Interviewer: The target is an archaeal NIF system FeS cluster assembly NifU C-terminal domain-containing protein, with this sequence: MAEIDRQTILDSVGPVQTILDAHDGVVNVIDTTGGVISISLEGGCTGCSSTPMTAMQIYYSLMKLDEVNDVLFVNGELPAYMRSFINEKLGIEG

The starting design is an 83-residue minibinder: SGSSKESGDNEIAIVMERLLAAFELFLEIVELKKKGKKDDEKFKEIKKKLKKKLKEIAKKVPDYMGKETVDEFLKDQKKIIDN

Backbone model:
């Protein structure tokens, strides 16, 4: 069973990290156990008006990876309607 | 032909499709920049497409998505594209 490592996750979100750099923000990968990626968006612009869009982009980028079973935003950055739309677009039940 | 409830769902889907389409173009731009192809005709074309898509998104932001949230995001995208 292939295990996805932390660096592969960080590489996949690299383009989004570029956006966060403008706000002194950081994508934190907290856990990758069982392909369930726990993410927090940290840094100087916590609660920025653009944060939900950034979470959406991370979710979309990671959920396309075969090794990723789910992505959890520990601070609730991803709005439920965006998560549901992406799941439907990618054919993910749930 | 639906209710007003169905009409609201269509607005979300339209904006979400535009946001994801813009993100795909953004990813192409980042990849081309990494390869040093900023002067390539394809790179310039993709930049134009993305800037146009961002303008379309800005014109029709549903109230529940927060216009300020979307506008700040679009501003950040343009900044990255231009640098």
């Amino acid at each position: 069973m292939a295990e996805i490592d932390r660096q592969t996750i960080l590489d996949s979100v690299g383009p989004v990290q570029t956006i966060l750099d403008a706000h002194d923000g950081v994508v934190n990968v907290i856990d990758t156990t069982g392909g369930v990626i726990s993410i927090s968006l940290e840094g100087g612009c916590t609660g920025c008006s653009s944060t939900p869009m950034t979470a959406m982009q991370i979710y979309y980028s990671l959920m396309k990876l075969d090794e990723v079973n789910d992505v959890l935003f520990v601070n609730g950055e991803l709005p439920a309607y965006m998560r549901s739309f992406i799941n439907e677009k990618l054919g993910i039940e749930g | 032909s639906g209710s007003s409830k169905e009409s609201g769902d269509n607005e979300i889907a339209i904006v979400m499709e535009r946001l994801l389409a813009a993100f795909e173009l953004f990813l192409e731009i980042v990849e081309l920049k990494k390869k040093g192809k900023k002067d390539d005709e394809k790179f310039k074309e993709i930049k134009k497409k993305l800037k146009k898509k961002l303008k379309e998104i800005a014109k029709k932001v549903p109230d529940y998505m927060g216009k300020e949230t979307v506008d700040e995001f679009l501003k950040d995208q343009k900044k990255i594209i231009d640098n």

Where do they meet?

Designer: On a mostly helical surface. Binder helix 1 runs across target Pro15, Met56, Tyr60, Tyr81 and Phe85, with Lys64 and Lys89 alongside. Helix 3 covers target Ile19, His23, Met53 and the loop residue Ser49. All structures and binding effects here are computed predictions, not measurements.

Interviewer: Each variant is compared with the template, the best design so far. What about binder Ile12 to Lys, Ala13 to Met, Glu17 to Tyr and Leu20 to Trp?

Designer: Predicted affinity decreases sharply, and no reliable pose emerges. Leu20 sits among target Met56, Tyr60, Phe85 and Lys89, where tryptophan may be too bulky. Tyrosine also cannot keep Glu17's salt bridge to target Lys89.

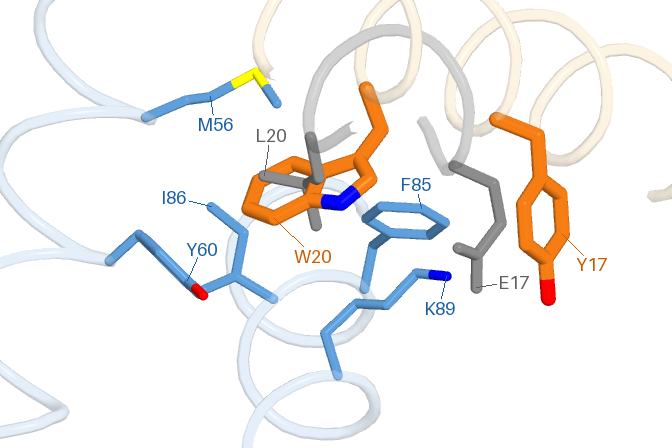
Leu20 to Trp and Glu17 to Tyr, with old side chains gray, new ones orange, and target residues, including Tyr60, Phe85 and Lys89, blue. Dashes in these pictures mark polar contacts in a single prediction; the text counts only contacts that most of the models share.

Interviewer: Glu17 to Trp, Glu24 to Ser and Phe73 to Met?

Designer: These are predicted to impair binding severely, leaving the placement uncertain. The glutamates pair with target Lys89 and Lys64, and Phe73 rests against target Met53 and Gln57. Removing both charges is a plausible cause.

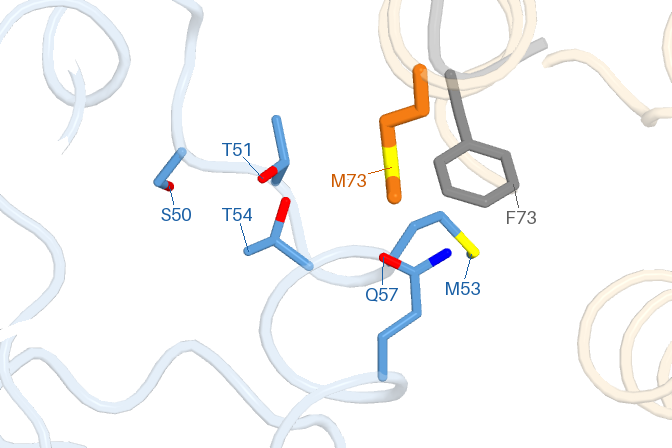
Phe73 to Met near target Met53 and Gln57.

Interviewer: Leu27 to Asn, Thr69 to Met and Phe73 to Tyr?

Designer: Predicted affinity increases, making this the template. Met69 gives up threonine's hydrogen bond to the target Ser49 backbone but reaches further, to target Met53 and Met82. Tyr73 adds a hydrogen bond to target Gln57 and contacts with Ile19 and Ser50. Asn27 keeps leucine's contact with target Pro15. The helix 3 gains probably matter, though neither is isolated.

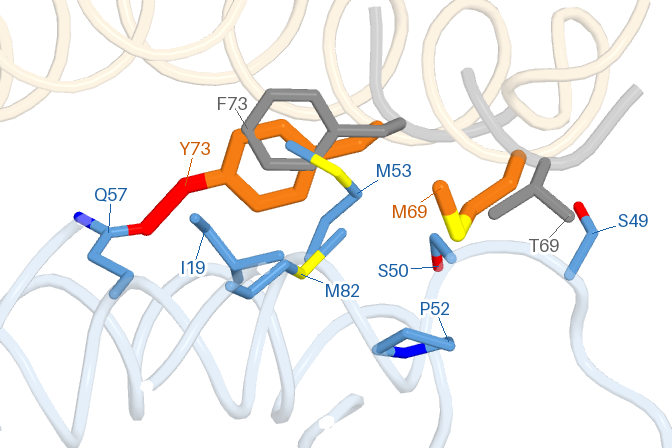
Thr69 to Met and Phe73 to Tyr with target Met53, Gln57 and Met82.

Interviewer: Phe23 to Glu with Phe26 to Tyr?

Designer: The pair is predicted to weaken binding greatly, with no dependable pose. Phe23 lies against target Met56 and Gln57, where burying a charge is probably costly. Phe26 covers target Pro15 and Ile19, a nonpolar patch with little to offer a hydroxyl.

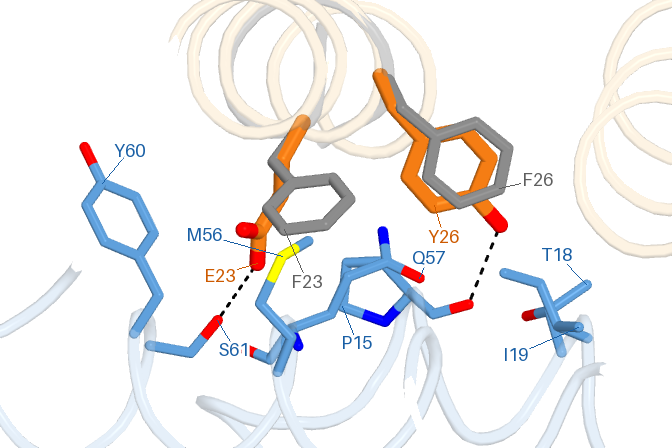
Phe23 to Glu and Phe26 to Tyr near target Pro15, Ile19 and Gln57.

Interviewer: Met16 to Leu, Glu24 to Pro, Met65 to Phe and Met69 to Ile?

Designer: Predicted affinity decreases. Pro24 loses the hydrogen bond to target Tyr60 and the bridge to Lys64, and may distort helix 1. The shorter Ile69 misses target Met53 and Met82. These losses apparently outweigh Leu16 reaching target Tyr81 and the loop's Phe65 settling against target Met53 and Tyr81.

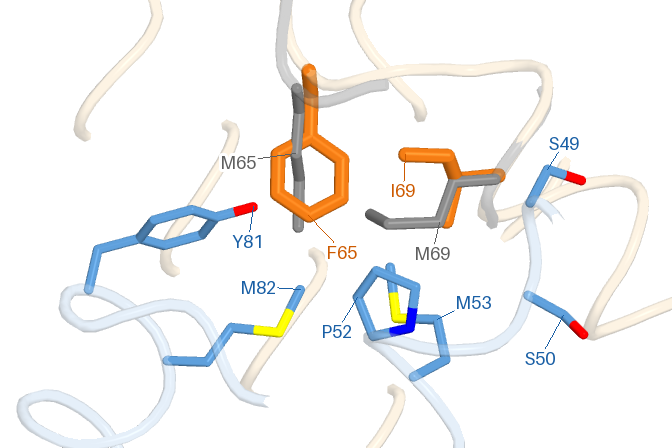
Met69 to Ile and Met65 to Phe with target Met53, Tyr81 and Met82.

Interviewer: Met69 to Phe and Asp76 to Thr?

Designer: They are predicted to impair binding. Phe69, like isoleucine, touches only target Ser49 and Pro52, suggesting that methionine's flexibility matters for reaching deeper. Thr76 keeps aspartate's hydrogen bond to target His23 and touches Ile19.

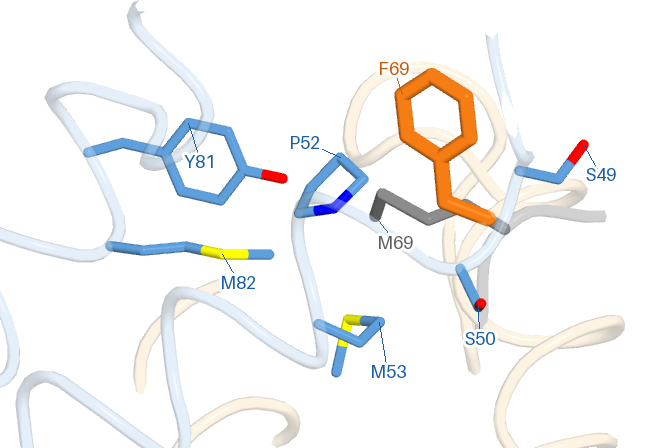
Met69 to Phe near target Ser49, Pro52, Met53 and Met82.

Interviewer: Phe23 to Ile, Asn27 to Phe and Ile80 to Leu?

Designer: This variant is predicted to weaken binding. Ile23 trades target Met56 for Tyr60, Phe27 adds target Ser61, and Leu80 keeps target Thr18 and Ile19. However, binder Phe26 and Tyr73 both lose target Ile19, perhaps because the helices sit differently.

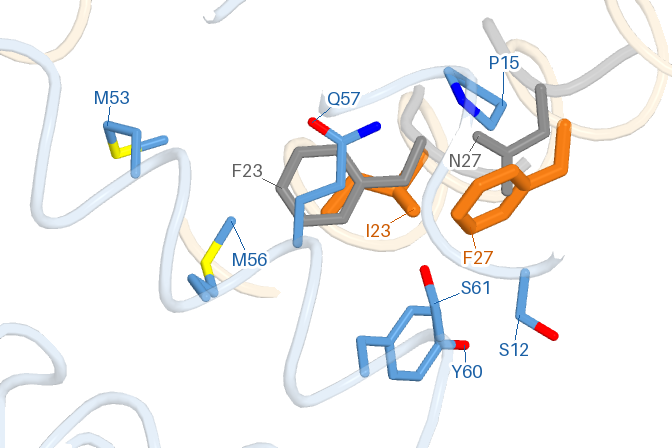
Phe23 to Ile and Asn27 to Phe near target Pro15, Tyr60 and Ser61.

Interviewer: Met16 to Leu and Lys48 to Arg?

Designer: Predicted affinity increases, and both replacements enter the template. Leu16 keeps target Met56 and Phe85 and exchanges Met82 for Tyr81. Its branched side chain may suit those rings, so the earlier setback with Leu16 probably came from its companions. Position 48, on helix 2, has no lasting target contact either way, though an indirect effect is possible.

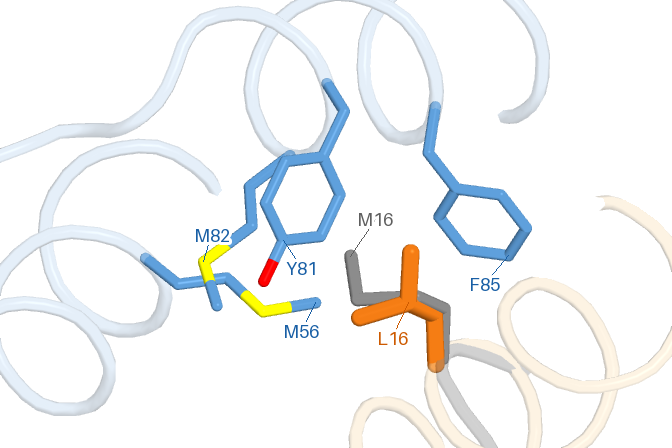
Met16 to Leu among target Met56, Tyr81, Met82 and Phe85.

Interviewer: Gly2 to Asn, Phe23 to Ile, Glu28 to Leu and Glu72 to Asp?

Designer: Together they are predicted to improve binding and become the template. Ile23 keeps only target Gln57, Asp72 holds target Ser49 but releases Ser50, and positions 2 and 28 stay off the interface. Elsewhere, Asn27 gains a hydrogen bond to target Gln57, Leu19 reaches target Met56, and Tyr73 reaches target Thr54. Smaller side chains may let their neighbours settle closer. The earlier Ile23 variant lacked Asn27, which could explain the difference.

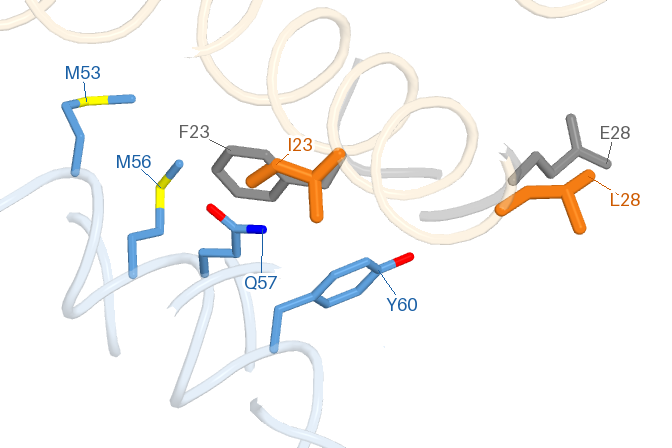
Phe23 to Ile and Glu28 to Leu, shown with target Met56, Gln57 and Tyr60.

Interviewer: Leu20 to Phe and Ile23 to Pro?

Designer: Predicted affinity decreases steeply, and the pose is unresolved. A ring may crowd Leu20's pocket between target Met56, Tyr60 and Phe85, while proline could kink the helix beside target Gln57.

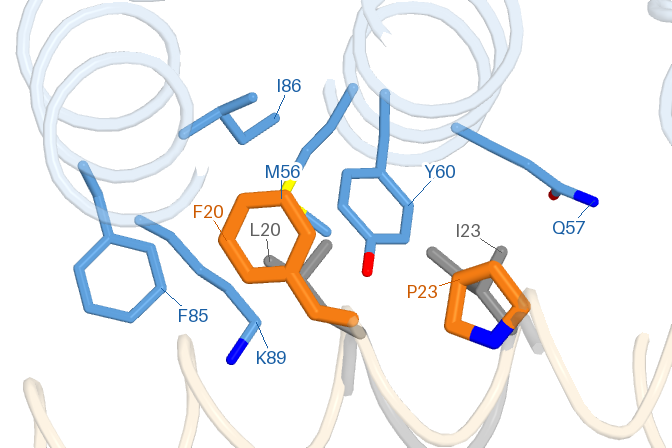
Leu20 to Phe and Ile23 to Pro, overlaid on the template's pose near target Gln57, Tyr60 and Phe85.

Interviewer: Ile12 to Glu, Ile23 to Tyr and Phe26 to Gln?

Designer: These are predicted to impair binding heavily. Tyr23 does gain contacts, including a hydrogen bond to target Ser61, but Asn27 loses its bond to target Gln57. Gln26 bonds to the target Pro15 backbone instead of covering Pro15 and Ile19, and Glu12 puts a charge against target Tyr81. The new polar contacts seem poor compensation for lost hydrophobic cover.

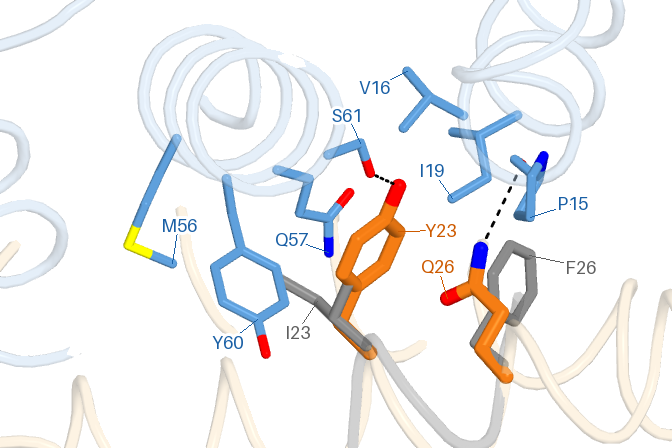
Ile23 to Tyr and Phe26 to Gln with target Pro15, Ile19 and Ser61.

Interviewer: Ile12 to Lys, Leu16 to Val, Glu24 to Val and Tyr73 to Phe?

Designer: A large decrease in affinity is predicted, without a trustworthy pose. Positions 24 and 73 lose the groups that hydrogen-bond to target Tyr60 and Gln57. Beside target Tyr81, position 12 becomes charged and 16 shrinks. Any of these could contribute.

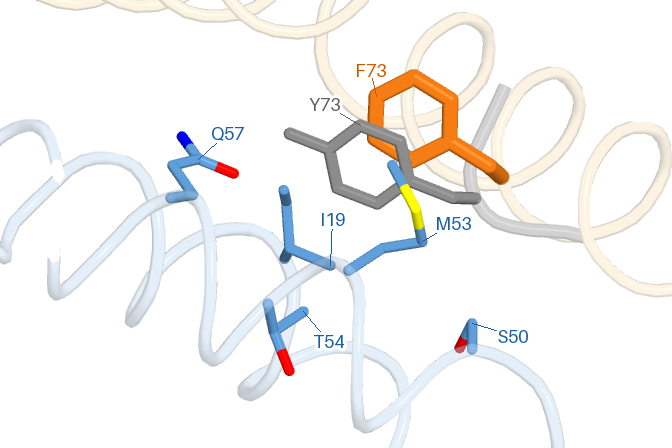
Tyr73 to Phe, overlaid on the template's pose near target Met53 and Gln57.

Interviewer: Ala13 to Thr, Leu20 to Ala, Ile23 to Glu and Asp76 to Glu?

Designer: Binding is predicted to weaken drastically, and no convincing complex forms. Alanine probably leaves Leu20's pocket empty, while Glu23 brings charge next to target Gln57. The effects of Thr13 near target Phe85 and Glu76 near target His23 cannot be separated.

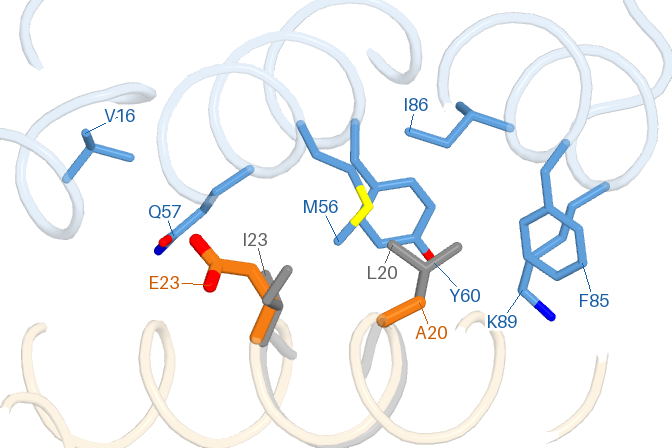
Leu20 to Ala and Ile23 to Glu, overlaid on the template's pose near target Met56, Gln57 and Tyr60.

Interviewer: Glu11 to Ile and Glu24 to Asp?

Designer: They are predicted to strengthen binding, so the template takes both. Asp24 keeps the hydrogen bond to target Tyr60 and restores the salt bridge to Lys64, which Glu24 no longer makes in the preceding template. Ile23 also reaches target Tyr60. The shorter acid may fit better, although Ile11, off the interface, could help indirectly.

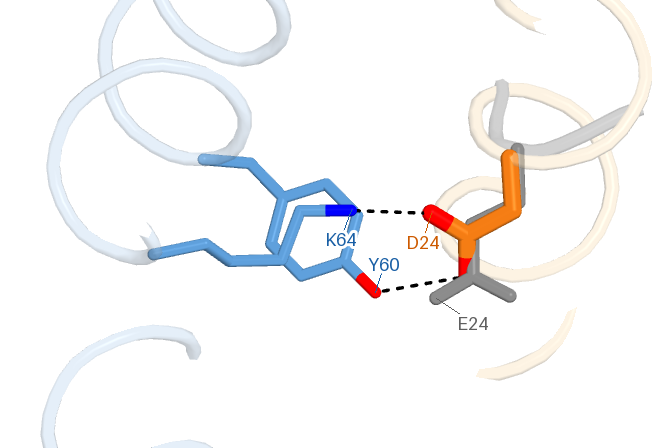
Glu24 to Asp with target Tyr60 and Lys64.

Interviewer: Leu19 to Phe, Glu45 to Arg and Ile80 to Val?

Designer: Predicted affinity decreases greatly. Phe19 still touches target Met53 and Met56, Val80 still touches target Thr18 and Ile19, and position 45 remains away from the target. Contact with target Met56 shifts from Leu20 to Leu16, hinting at crowding, but that hardly explains so large a drop.

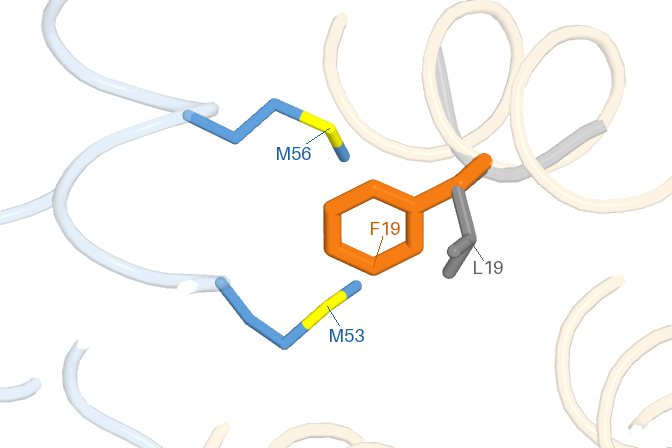
Leu19 to Phe against target Met53 and Met56.

Interviewer: Ile12 to Leu, Leu20 to Lys, Asn27 to Val and Val30 to Asp?

Designer: This set is predicted to impair binding severely, with no credible pose. Lys20 would put a positive charge in a hydrophobic pocket beside target Lys89. Val27 cannot keep asparagine's hydrogen bonds to target Gln57 and Ser61, and Asp30 replaces a nonpolar contact with target Pro15.

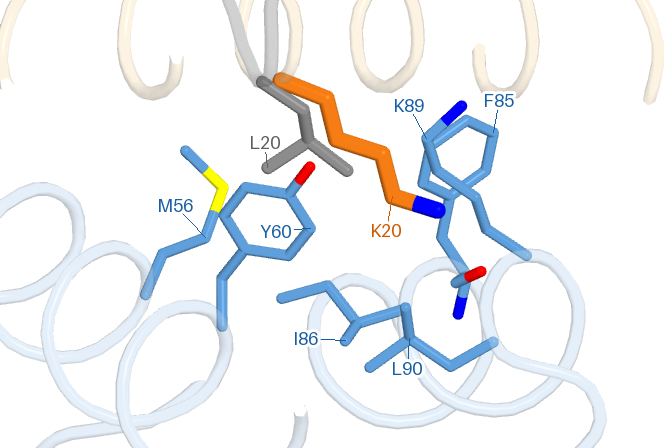
Leu20 to Lys, overlaid on the template's pose near target Tyr60, Phe85 and Lys89.

Interviewer: Which design comes out best overall?

Designer: The template that takes in Ile11 and Asp24. It is predicted to bind far more strongly than the start, with a confidently modelled interface. It also carries Asn2, Leu16, Ile23, Asn27, Leu28, Arg48, Met69, Asp72 and Tyr73: SNSSKESGDNIIAIVLERLLAAIDLFNLIVELKKKGKKDDEKFKEIKRKLKKKLKEIAKKVPDYMGKEMVDDYLKDQKKIIDN

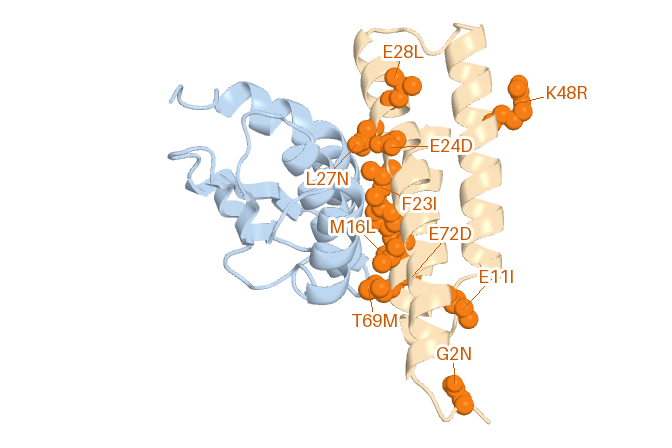
The final complex, with the target pale blue, the binder pale orange and side chains that differ from the start as orange spheres.

Interviewer: What does this target want from a binder?

Designer: The predictions favor medium-sized hydrophobic side chains along helix 1: Ile12, Leu16, Leu19, Leu20 and Ile23, covering target Met53, Met56, Tyr60, Tyr81 and Phe85. Phe26 and Val30 cover target Pro15. On helix 3, they favor a flexible Met69 reaching target Met82, and Ile80 against target Ile19.

Polar partners complete the interface: binder Glu17 for target Lys89, Asp24 for target Tyr60 and Lys64, Asn27 and Tyr73 for target Gln57, Asp72 for target Ser49, and Asp76 for target His23.

The predictions disfavor charges at binder positions 12, 20 and 23, proline within helix 1, resizing Leu20, and losing the acids at 17 and 24. Because every replacement comes with others, these preferences remain inferences.